Single-residue changes in a nanobody directed at a bacterial nucleotidyltransferase domain

The target is a bacterial polymerase beta nucleotidyltransferase domain-containing protein.

Target sequence: MVIMENVHQKIDTMVKRIVSEFHPLKIILFGSHACGSANFDSDVDLLIVMDTKGSKRKQAAKIDASLADRDIPLDLIVVTPQEFEQYQDIAGHILYPAVRQGRVLYENSA

Starting nanobody, numbered sequentially along the chain: QVQLVESGGGLVQAGGSLRLSCAASGSISRINSAGWYRQAPGKQRELVAAILGDLNPDYADSVKGRFTLSRDNAKNTVYLQMNSLKPEDTAVYYCNVFHGRDYWGQGTQVTVSS

Computed backbone of the complex, before any changes:
């Protein structure tokens, strides 16, 4: 029996847990895994668009900690919806390549 | 919440084709993550094909090149085009859609006669 536990399945598992626990508006995969250039040691880069009531860095750390049992490297960036709308089209901003070269994994438009 | 309606199963001779459909309705504006699973009698349910957001679909090795998963978000529907069917593909096929949690269809029987 061939076990289908590949990188996409690992990402899917993490996305489902993030959505279930933190209720983000959008999750975007960016970086090497989004472009197809990933290797064995590449981080999964996730941009999480969600409301926060405080430090985005603390929110990112909380999400990262909730996935501590993962077996793939992960890098999280949390932005608010306002920041996402304001900066996604600004060249030189970190969001610019993420939006243009990334892959939307989850979007809740409700 | 979300309801899934599967269709397109049936009886077909080996070498034939079927197209399965899974239409999602209810509190869902788009399908982000979805898949098709199958379970033959006496066997465990296995993943056949899956899609996560905008990533290209993944397939089980046993169906690569024969099955094609596609998604139409204008219709909130996921399809599985099954070509060159073999008796070993005989199973109940289940649609899975994730929207806050996993939803499952009731299954549709696919029977491939030799």
């Amino acid at each position: 029996m061939v076990i289908m536990e590949n990188v996409h399945q690992k990402i899917d598992t993490m996305v489902k847990r993030i959505v279930s626990e933190f209720h983000p508006l959008k999750i975007i995969l960016f970086g090497s895994h989004a472009c197809g250039s990933a290797n064995f040691d590449s981080d999964v880069d996730l941009l999480i668009v969600m409301d926060t009531k405080g430090s985005k860095r603390k929110q990112a750390a909380k999400i990262d900690a909730s996935l501590a049992d993962r077996d793939i490297p992960l890098d999280l960036i949390v932005v608010t919806p306002q920041e996402f709308e304001q900066y996604q089209d600004i060249a030189g901003h970190i969001l610019y390549p993420a939006v243009r070269q990334g892959r939307v994994l989850y979007e809740n438009s409700a | 919440q979300v309801q899934l309606v599967e269709s397109g199963g049936g009886l077909v001779q080996a070498g034939g084709s079927l197209r399965l459909s899974c239409a999602a309705s209810g509190s869902i504006s788009r399908i982000n993550s979805a898949g098709w699973y199958r379970q033959a009698p006496g066997k465990q349910r296995e993943l056949v094909a899956a899609i996560l957001g905008d990533l290209n679909p993944d397939y089980a090795d046993s169906v690569k090149g024969r099955f094609t998963l596609s998604r139409d978000n204008a219709k909130n529907t996921v399809y599985l085009q099954m070509n060159s069917l073999k008796p070993e593909d005989t199973a109940v096929y289940y649609c899975n859609v994730f929207h806050g949690r996993d939803y499952w269809g009731q299954g549709t029987q696919v029977t491939v006669s030799s």

All structures and effects on binding described here are computational predictions, not measurements.

The first candidate changes D to S at position 58 of the starting nanobody, which serves as the initial template. This CDR2 aspartate hydrogen bonds to target N6 and H8 and rests against H8. Predicted affinity is essentially unchanged, and the template stays as it is. The serine contacts target E5 instead, while nanobody S29 gains a hydrogen bond to the backbone of target S109. The aspartate's hydrogen bonds therefore appear dispensable.

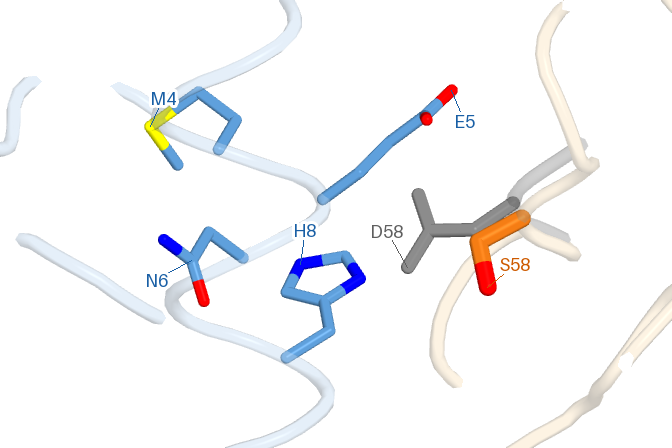
D to S at position 58 beside target M4, E5, N6 and H8, with the old side chain in gray, the new one in orange and target residues in blue. Only one of the repeated predictions is pictured each time, with dashes for its possible hydrogen bonds; the discussion ignores those that don't recur across predictions.

The next change is H to E at position 99 in CDR3, where the histidine has no stable contact with the target. Predicted binding is stronger, and this candidate becomes the template. The glutamate only grazes target Y106, and nanobody D54 loses a backbone hydrogen bond to target R103, so the contacts do not account for the gain.

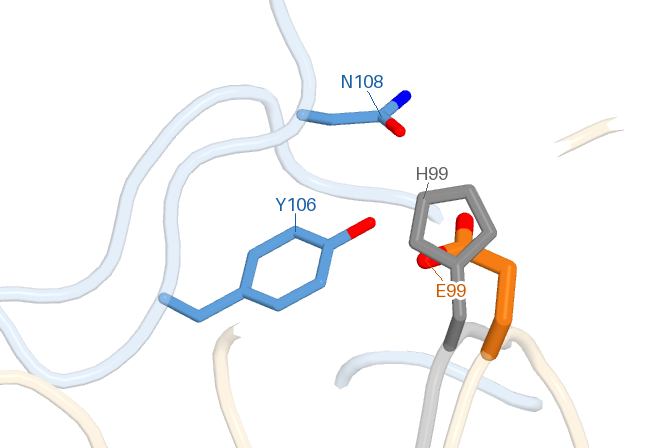
H to E at position 99, with target Y106 and N108.

In CDR2, D54 lies against R103 and V104 on a target strand and hydrogen bonds to the V104 backbone, with one bond running from main chain to main chain. Changing D to T at position 54 is predicted to weaken binding greatly, and no reliable bound arrangement emerges. Threonine removes a negative charge beside target R103 and adds a branch close to the backbone, either of which could disturb this pairing.

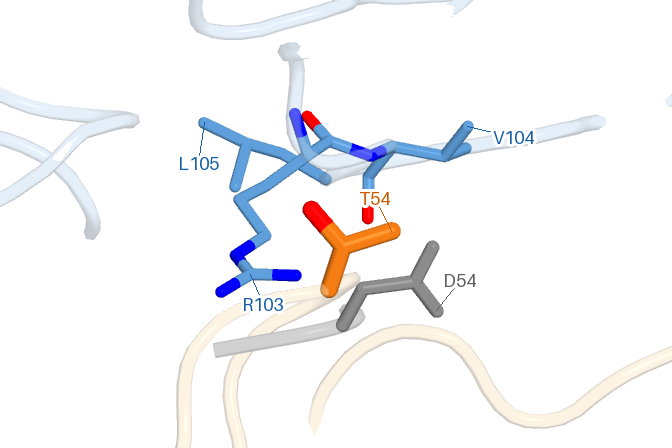
D to T at position 54, overlaid on the template's pose, with target R103, V104 and L105.

Another candidate carries N to F at position 32 in CDR1. The asparagine sits against target Y106 and hydrogen bonds to the backbone of target E107. Predicted affinity holds steady, and the change is not adopted. The phenylalanine contacts both residues without the hydrogen bond. Nanobody R30 no longer lies against E107, while D54 regains its backbone bond to target R103. Aromatic contact with Y106 may make up for what is lost.

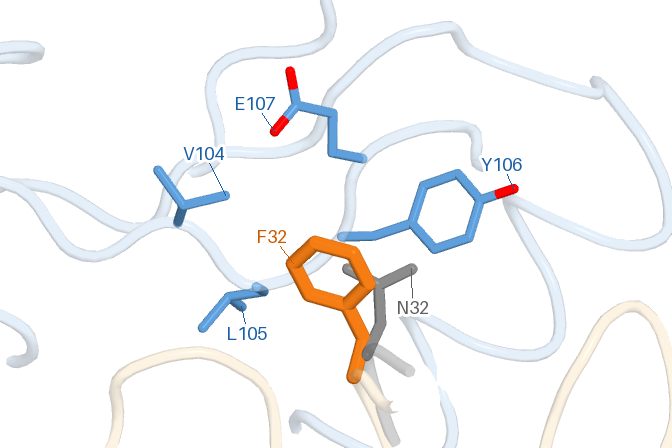
N to F at position 32, with target V104, L105, Y106 and E107.

A change of D to Y at position 54 again replaces the aspartate that meets target R103 and V104. Predicted affinity decreases. The tyrosine keeps the main-chain pairing and the contact with V104, but loses the other hydrogen bond to that backbone and the contact with R103. A bulky neutral ring seems a poorer neighbor for the arginine than a carboxylate.

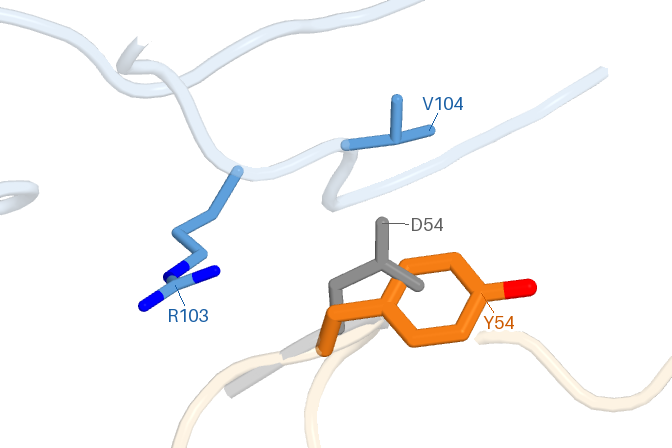
D to Y at position 54, with target R103 and V104.

With D to N at position 54, the side chain beside target R103 and V104 keeps its shape but exchanges its carboxylate for an amide. Predicted binding is much weaker, and the nanobody cannot be placed on the target with confidence. Because the size is nearly the same, the likeliest cause is the missing negative charge.

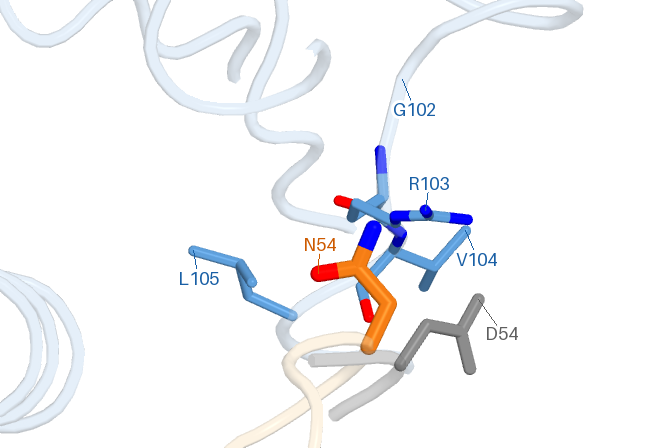
D to N at position 54, overlaid on the template's pose, with target G102, R103, V104 and L105.

The neighboring CDR2 residue, G53, makes only glancing contact with target V104 and L105. Changing G to A at position 53 is predicted to diminish binding. The alanine presses against L105, and the contacts along the loop rearrange. Nanobody D54 now forms a salt bridge with target R103, and nanobody N56 and D58 gain hydrogen bonds to target H8 and Q9, respectively. However, D54 loses its packing against R103 and both hydrogen bonds to V104. The added methyl group probably pushes the loop off the strand, at a cost the new bonds do not repay.

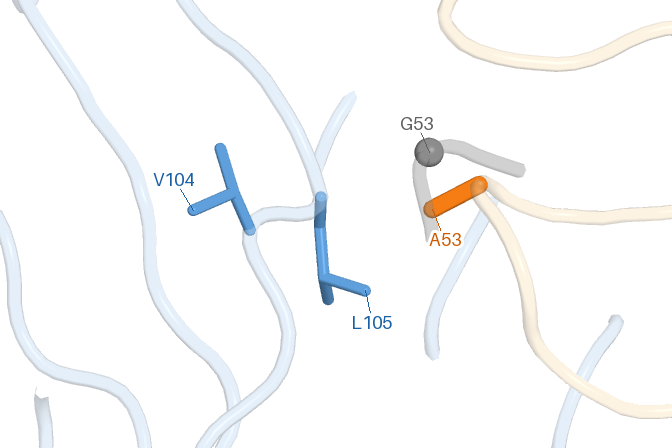
G to A at position 53, with target V104 and L105.

In CDR3, D102 forms a salt bridge with K16 on a target helix. The candidate with D to L at position 102 shows a large decrease in predicted affinity and has no dependable binding mode. Leucine can neither pair with the lysine's charge nor accept a hydrogen bond from it, which plausibly explains the loss.

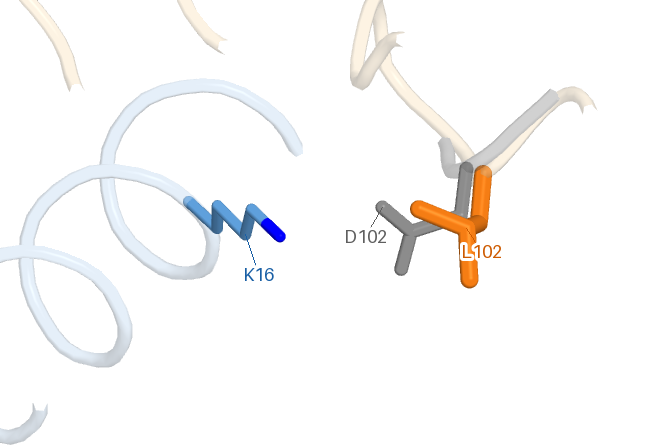
D to L at position 102, overlaid on the template's pose, with target K16.

A change of D to N at position 102 puts a polar amide in place of the same partner of target K16. This is predicted to weaken binding sharply, again leaving the position of the nanobody uncertain. Polarity and shape appear insufficient here without the charge, so the template retains D102.

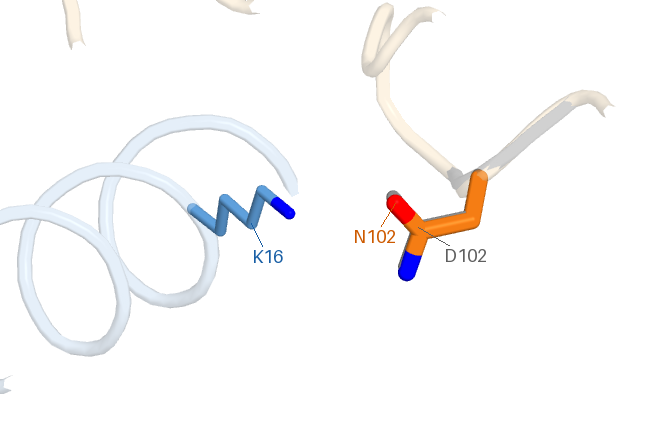
D to N at position 102, overlaid on the template's pose, with target K16.

The following candidate has N to L at position 32, replacing the residue that touches target Y106 and bonds to the E107 backbone. Predicted binding is weaker. Like phenylalanine, leucine contacts both residues, forms no hydrogen bond and costs nanobody R30 its packing against E107. Its smaller, nonaromatic surface may compensate less well, although the contacts at this position do not distinguish the two.

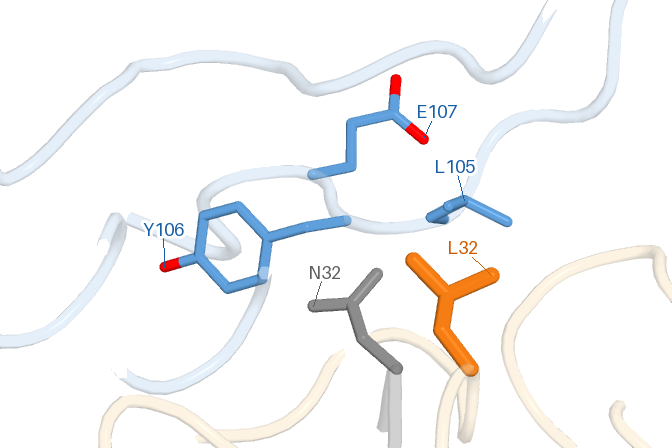
N to L at position 32, with target L105, Y106 and E107.

Changing Y to F at position 59 removes a single hydroxyl group from a CDR2 residue that makes no consistent contact with the target. Predicted affinity decreases steeply. The phenylalanine has no such contact either, so the interface offers no explanation. The hydroxyl may help support the nanobody's own structure.

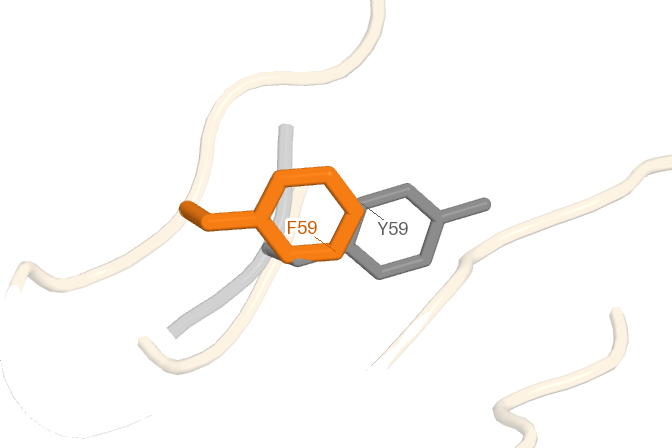
Y to F at position 59, with no target residue near enough to be drawn.

In the current template, nanobody D58 simply rests against target H8. A change of D to E at position 58 leaves predicted binding about the same and is not carried forward. The longer side chain keeps that contact and adds a hydrogen bond to H8, and nanobody D54 recovers its backbone bond to target R103. Together with the serine result, this suggests that polar bonds at this position contribute little.

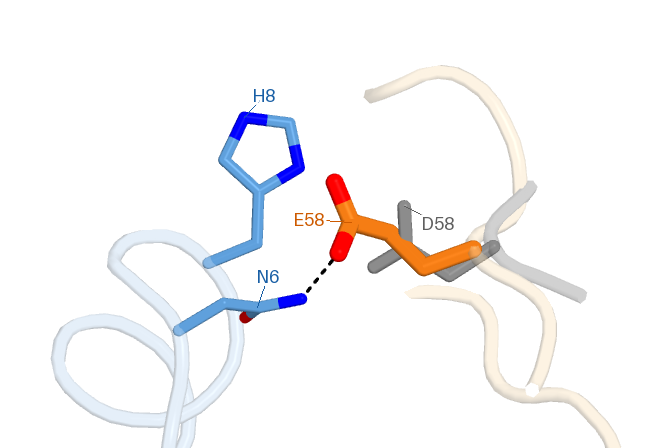
D to E at position 58, with target N6 and H8.

L52 in CDR2 nestles against I11, D12 and V15 of the target helix and L105 of the strand. The change of L to Q at position 52 is predicted to weaken binding. Glutamine still touches I11 and D12 and bonds to the D12 backbone, and nanobody D54 regains its backbone bond to target R103, but the contacts with V15 and L105 disappear. This largely hydrophobic patch seems better served by a nonpolar side chain than by an extra hydrogen bond.

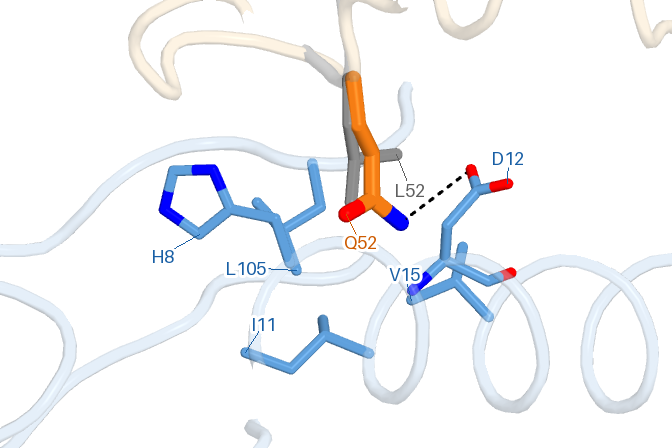
L to Q at position 52, with target H8, I11, D12, V15 and L105.

Further along the target helix, K16 and V19 are covered by F98 of CDR3. With F to V at position 98, predicted affinity decreases markedly and no well-defined complex is obtained. Valine is probably too short to span V19 and the aliphatic part of the lysine, so hydrophobic character alone does not seem to suffice.

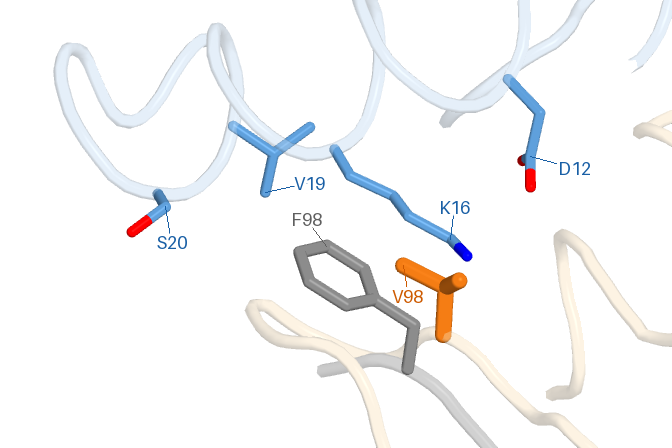
F to V at position 98, with target D12, K16, V19 and S20.

The change of D to E at position 54 lengthens by one methylene group the side chain that meets target R103 and V104. It is predicted to boost binding, and the candidate becomes the new template. The glutamate makes the same contacts as the aspartate, including both hydrogen bonds to V104, so no new interaction explains the gain. Its greater reach may place the charge more favorably near R103, which would fit the poorer predictions for all three neutral replacements.

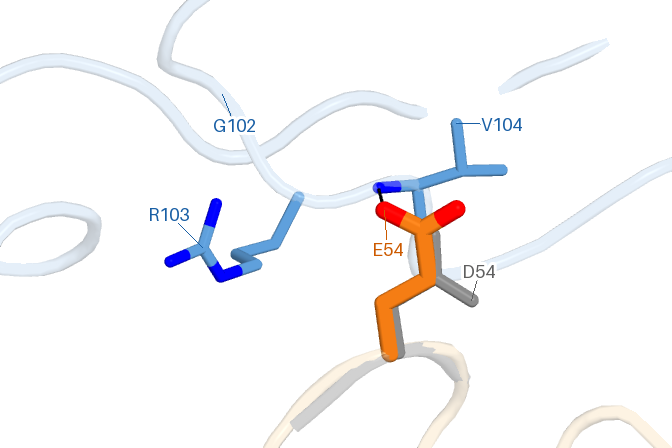
D to E at position 54, with target G102, R103 and V104.

N56, also in CDR2, only brushes target H8. For N to T at position 56, predicted binding is far weaker, with no trustworthy placement of the nanobody. So slight a contact cannot explain this. The branched threonine may be incompatible with the backbone conformation the loop needs.

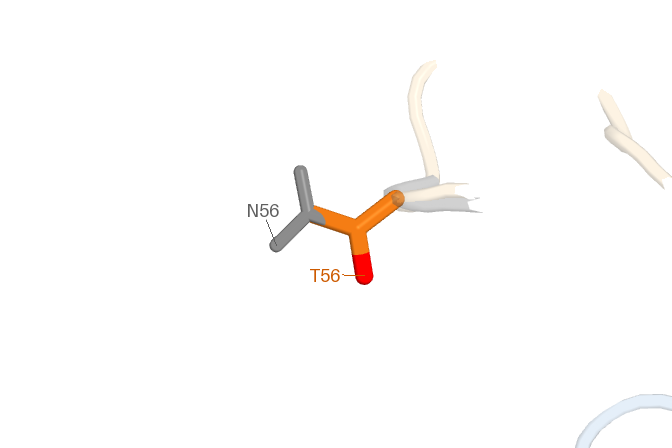
N to T at position 56, overlaid on the template's pose, with no target residue near enough to be drawn.

A further candidate introduces S to I at position 33 in CDR1, where the serine hydrogen bonds to target D12. Predicted affinity increases, and the change is added to the template. The isoleucine gives up that bond and lies against target K16, while nanobody E99 gains a hydrogen bond to target Y106. Nonpolar contact with the lysine's hydrocarbon chain, perhaps helped by the new bond from CDR3, appears to outweigh the serine's interaction.

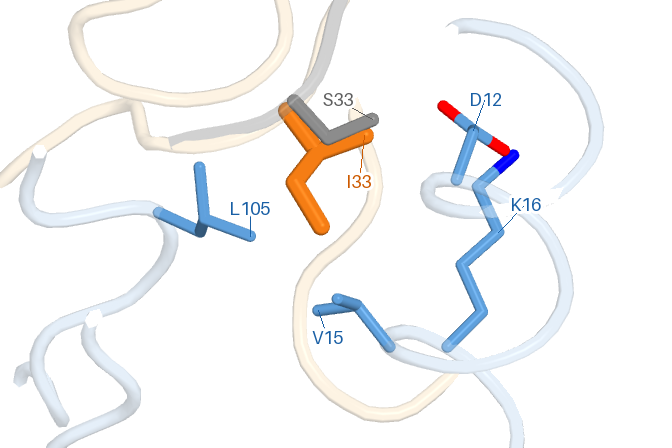
S to I at position 33, with target D12, V15, K16 and L105.

R30 in CDR1 runs alongside target E107 and forms a salt bridge with it. Changing R to N at position 30 has no clear effect on predicted binding, and the template keeps its arginine. The asparagine loses both interactions and makes only marginal contact with target S109. This salt bridge seems to add little, possibly because it is exposed to solvent.

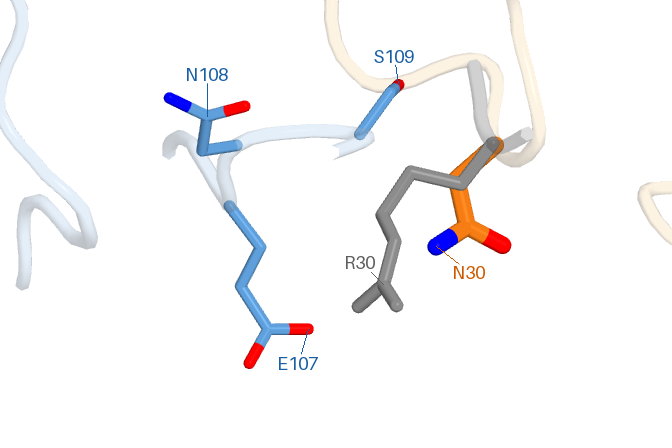
R to N at position 30, with target E107, N108 and S109.

A change of F to W at position 98 enlarges the ring that covers target K16 and V19. Predicted affinity is comparable to that of the template, which is retained. Tryptophan keeps both contacts, and nanobody E99 now packs against target Y106, but nanobody G100 loses its backbone hydrogen bond to target S20 and D102 its salt bridge with K16. The larger ring may shift CDR3 while supplying enough contact to offset those losses.

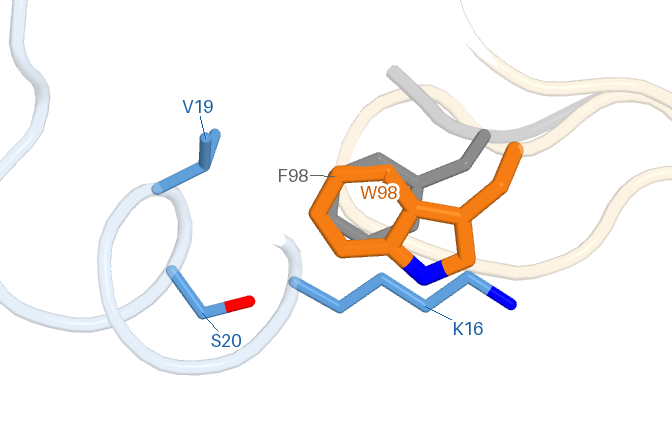
F to W at position 98, with target K16, V19 and S20.

The best design overall combines H to E at position 99, D to E at position 54 and S to I at position 33. Its predicted binding is much stronger than that of the starting nanobody, and its interface is modelled with confidence. In this complex, nanobody E99 hydrogen bonds to both Y106 and S109 of the target.

Final nanobody sequence: QVQLVESGGGLVQAGGSLRLSCAASGSISRINIAGWYRQAPGKQRELVAAILGELNPDYADSVKGRFTLSRDNAKNTVYLQMNSLKPEDTAVYYCNVFEGRDYWGQGTQVTVSS

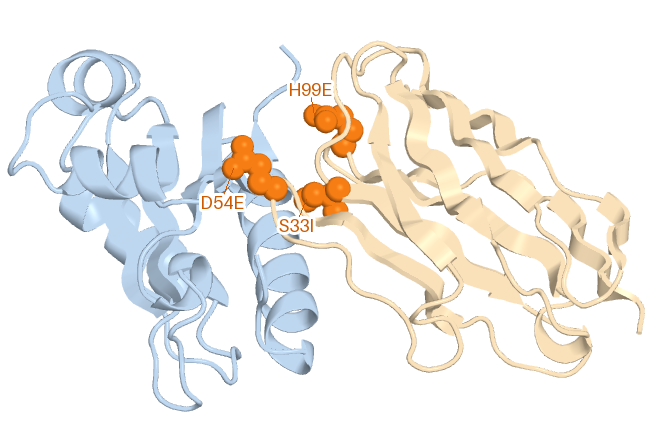
The whole final complex, with the target in pale blue, the nanobody in pale orange and the side chains that differ from the start as orange spheres.

The predictions favor a binder that spans the target helix from H8 to S20 and the strand from R103 to E107. Along the strand, they favor an acidic residue at nanobody position 54, preferably glutamate, with glycine at 53 to preserve the backbone pairing with target V104. Leucine at 52 suits the hydrophobic patch between helix and strand, which the untested L55 extends by contacting target H8, L29, R103 and L105. Around target K16, the preferred nanobody residues are isoleucine at 33, a large aromatic at 98 and aspartate at 102. Near target Y106, they are glutamate at 99 and asparagine or phenylalanine at 32.

Nanobody positions 30 and 58 tolerate the replacements tried, and extra hydrogen bonds or salt bridges do not reliably increase predicted affinity. The predictions disfavor neutral residues at 54 and 102, added bulk at 53, glutamine at 52, leucine at 32 and a small side chain at 98. They also favor leaving nanobody N56 and Y59 intact, although neither has much contact with the target.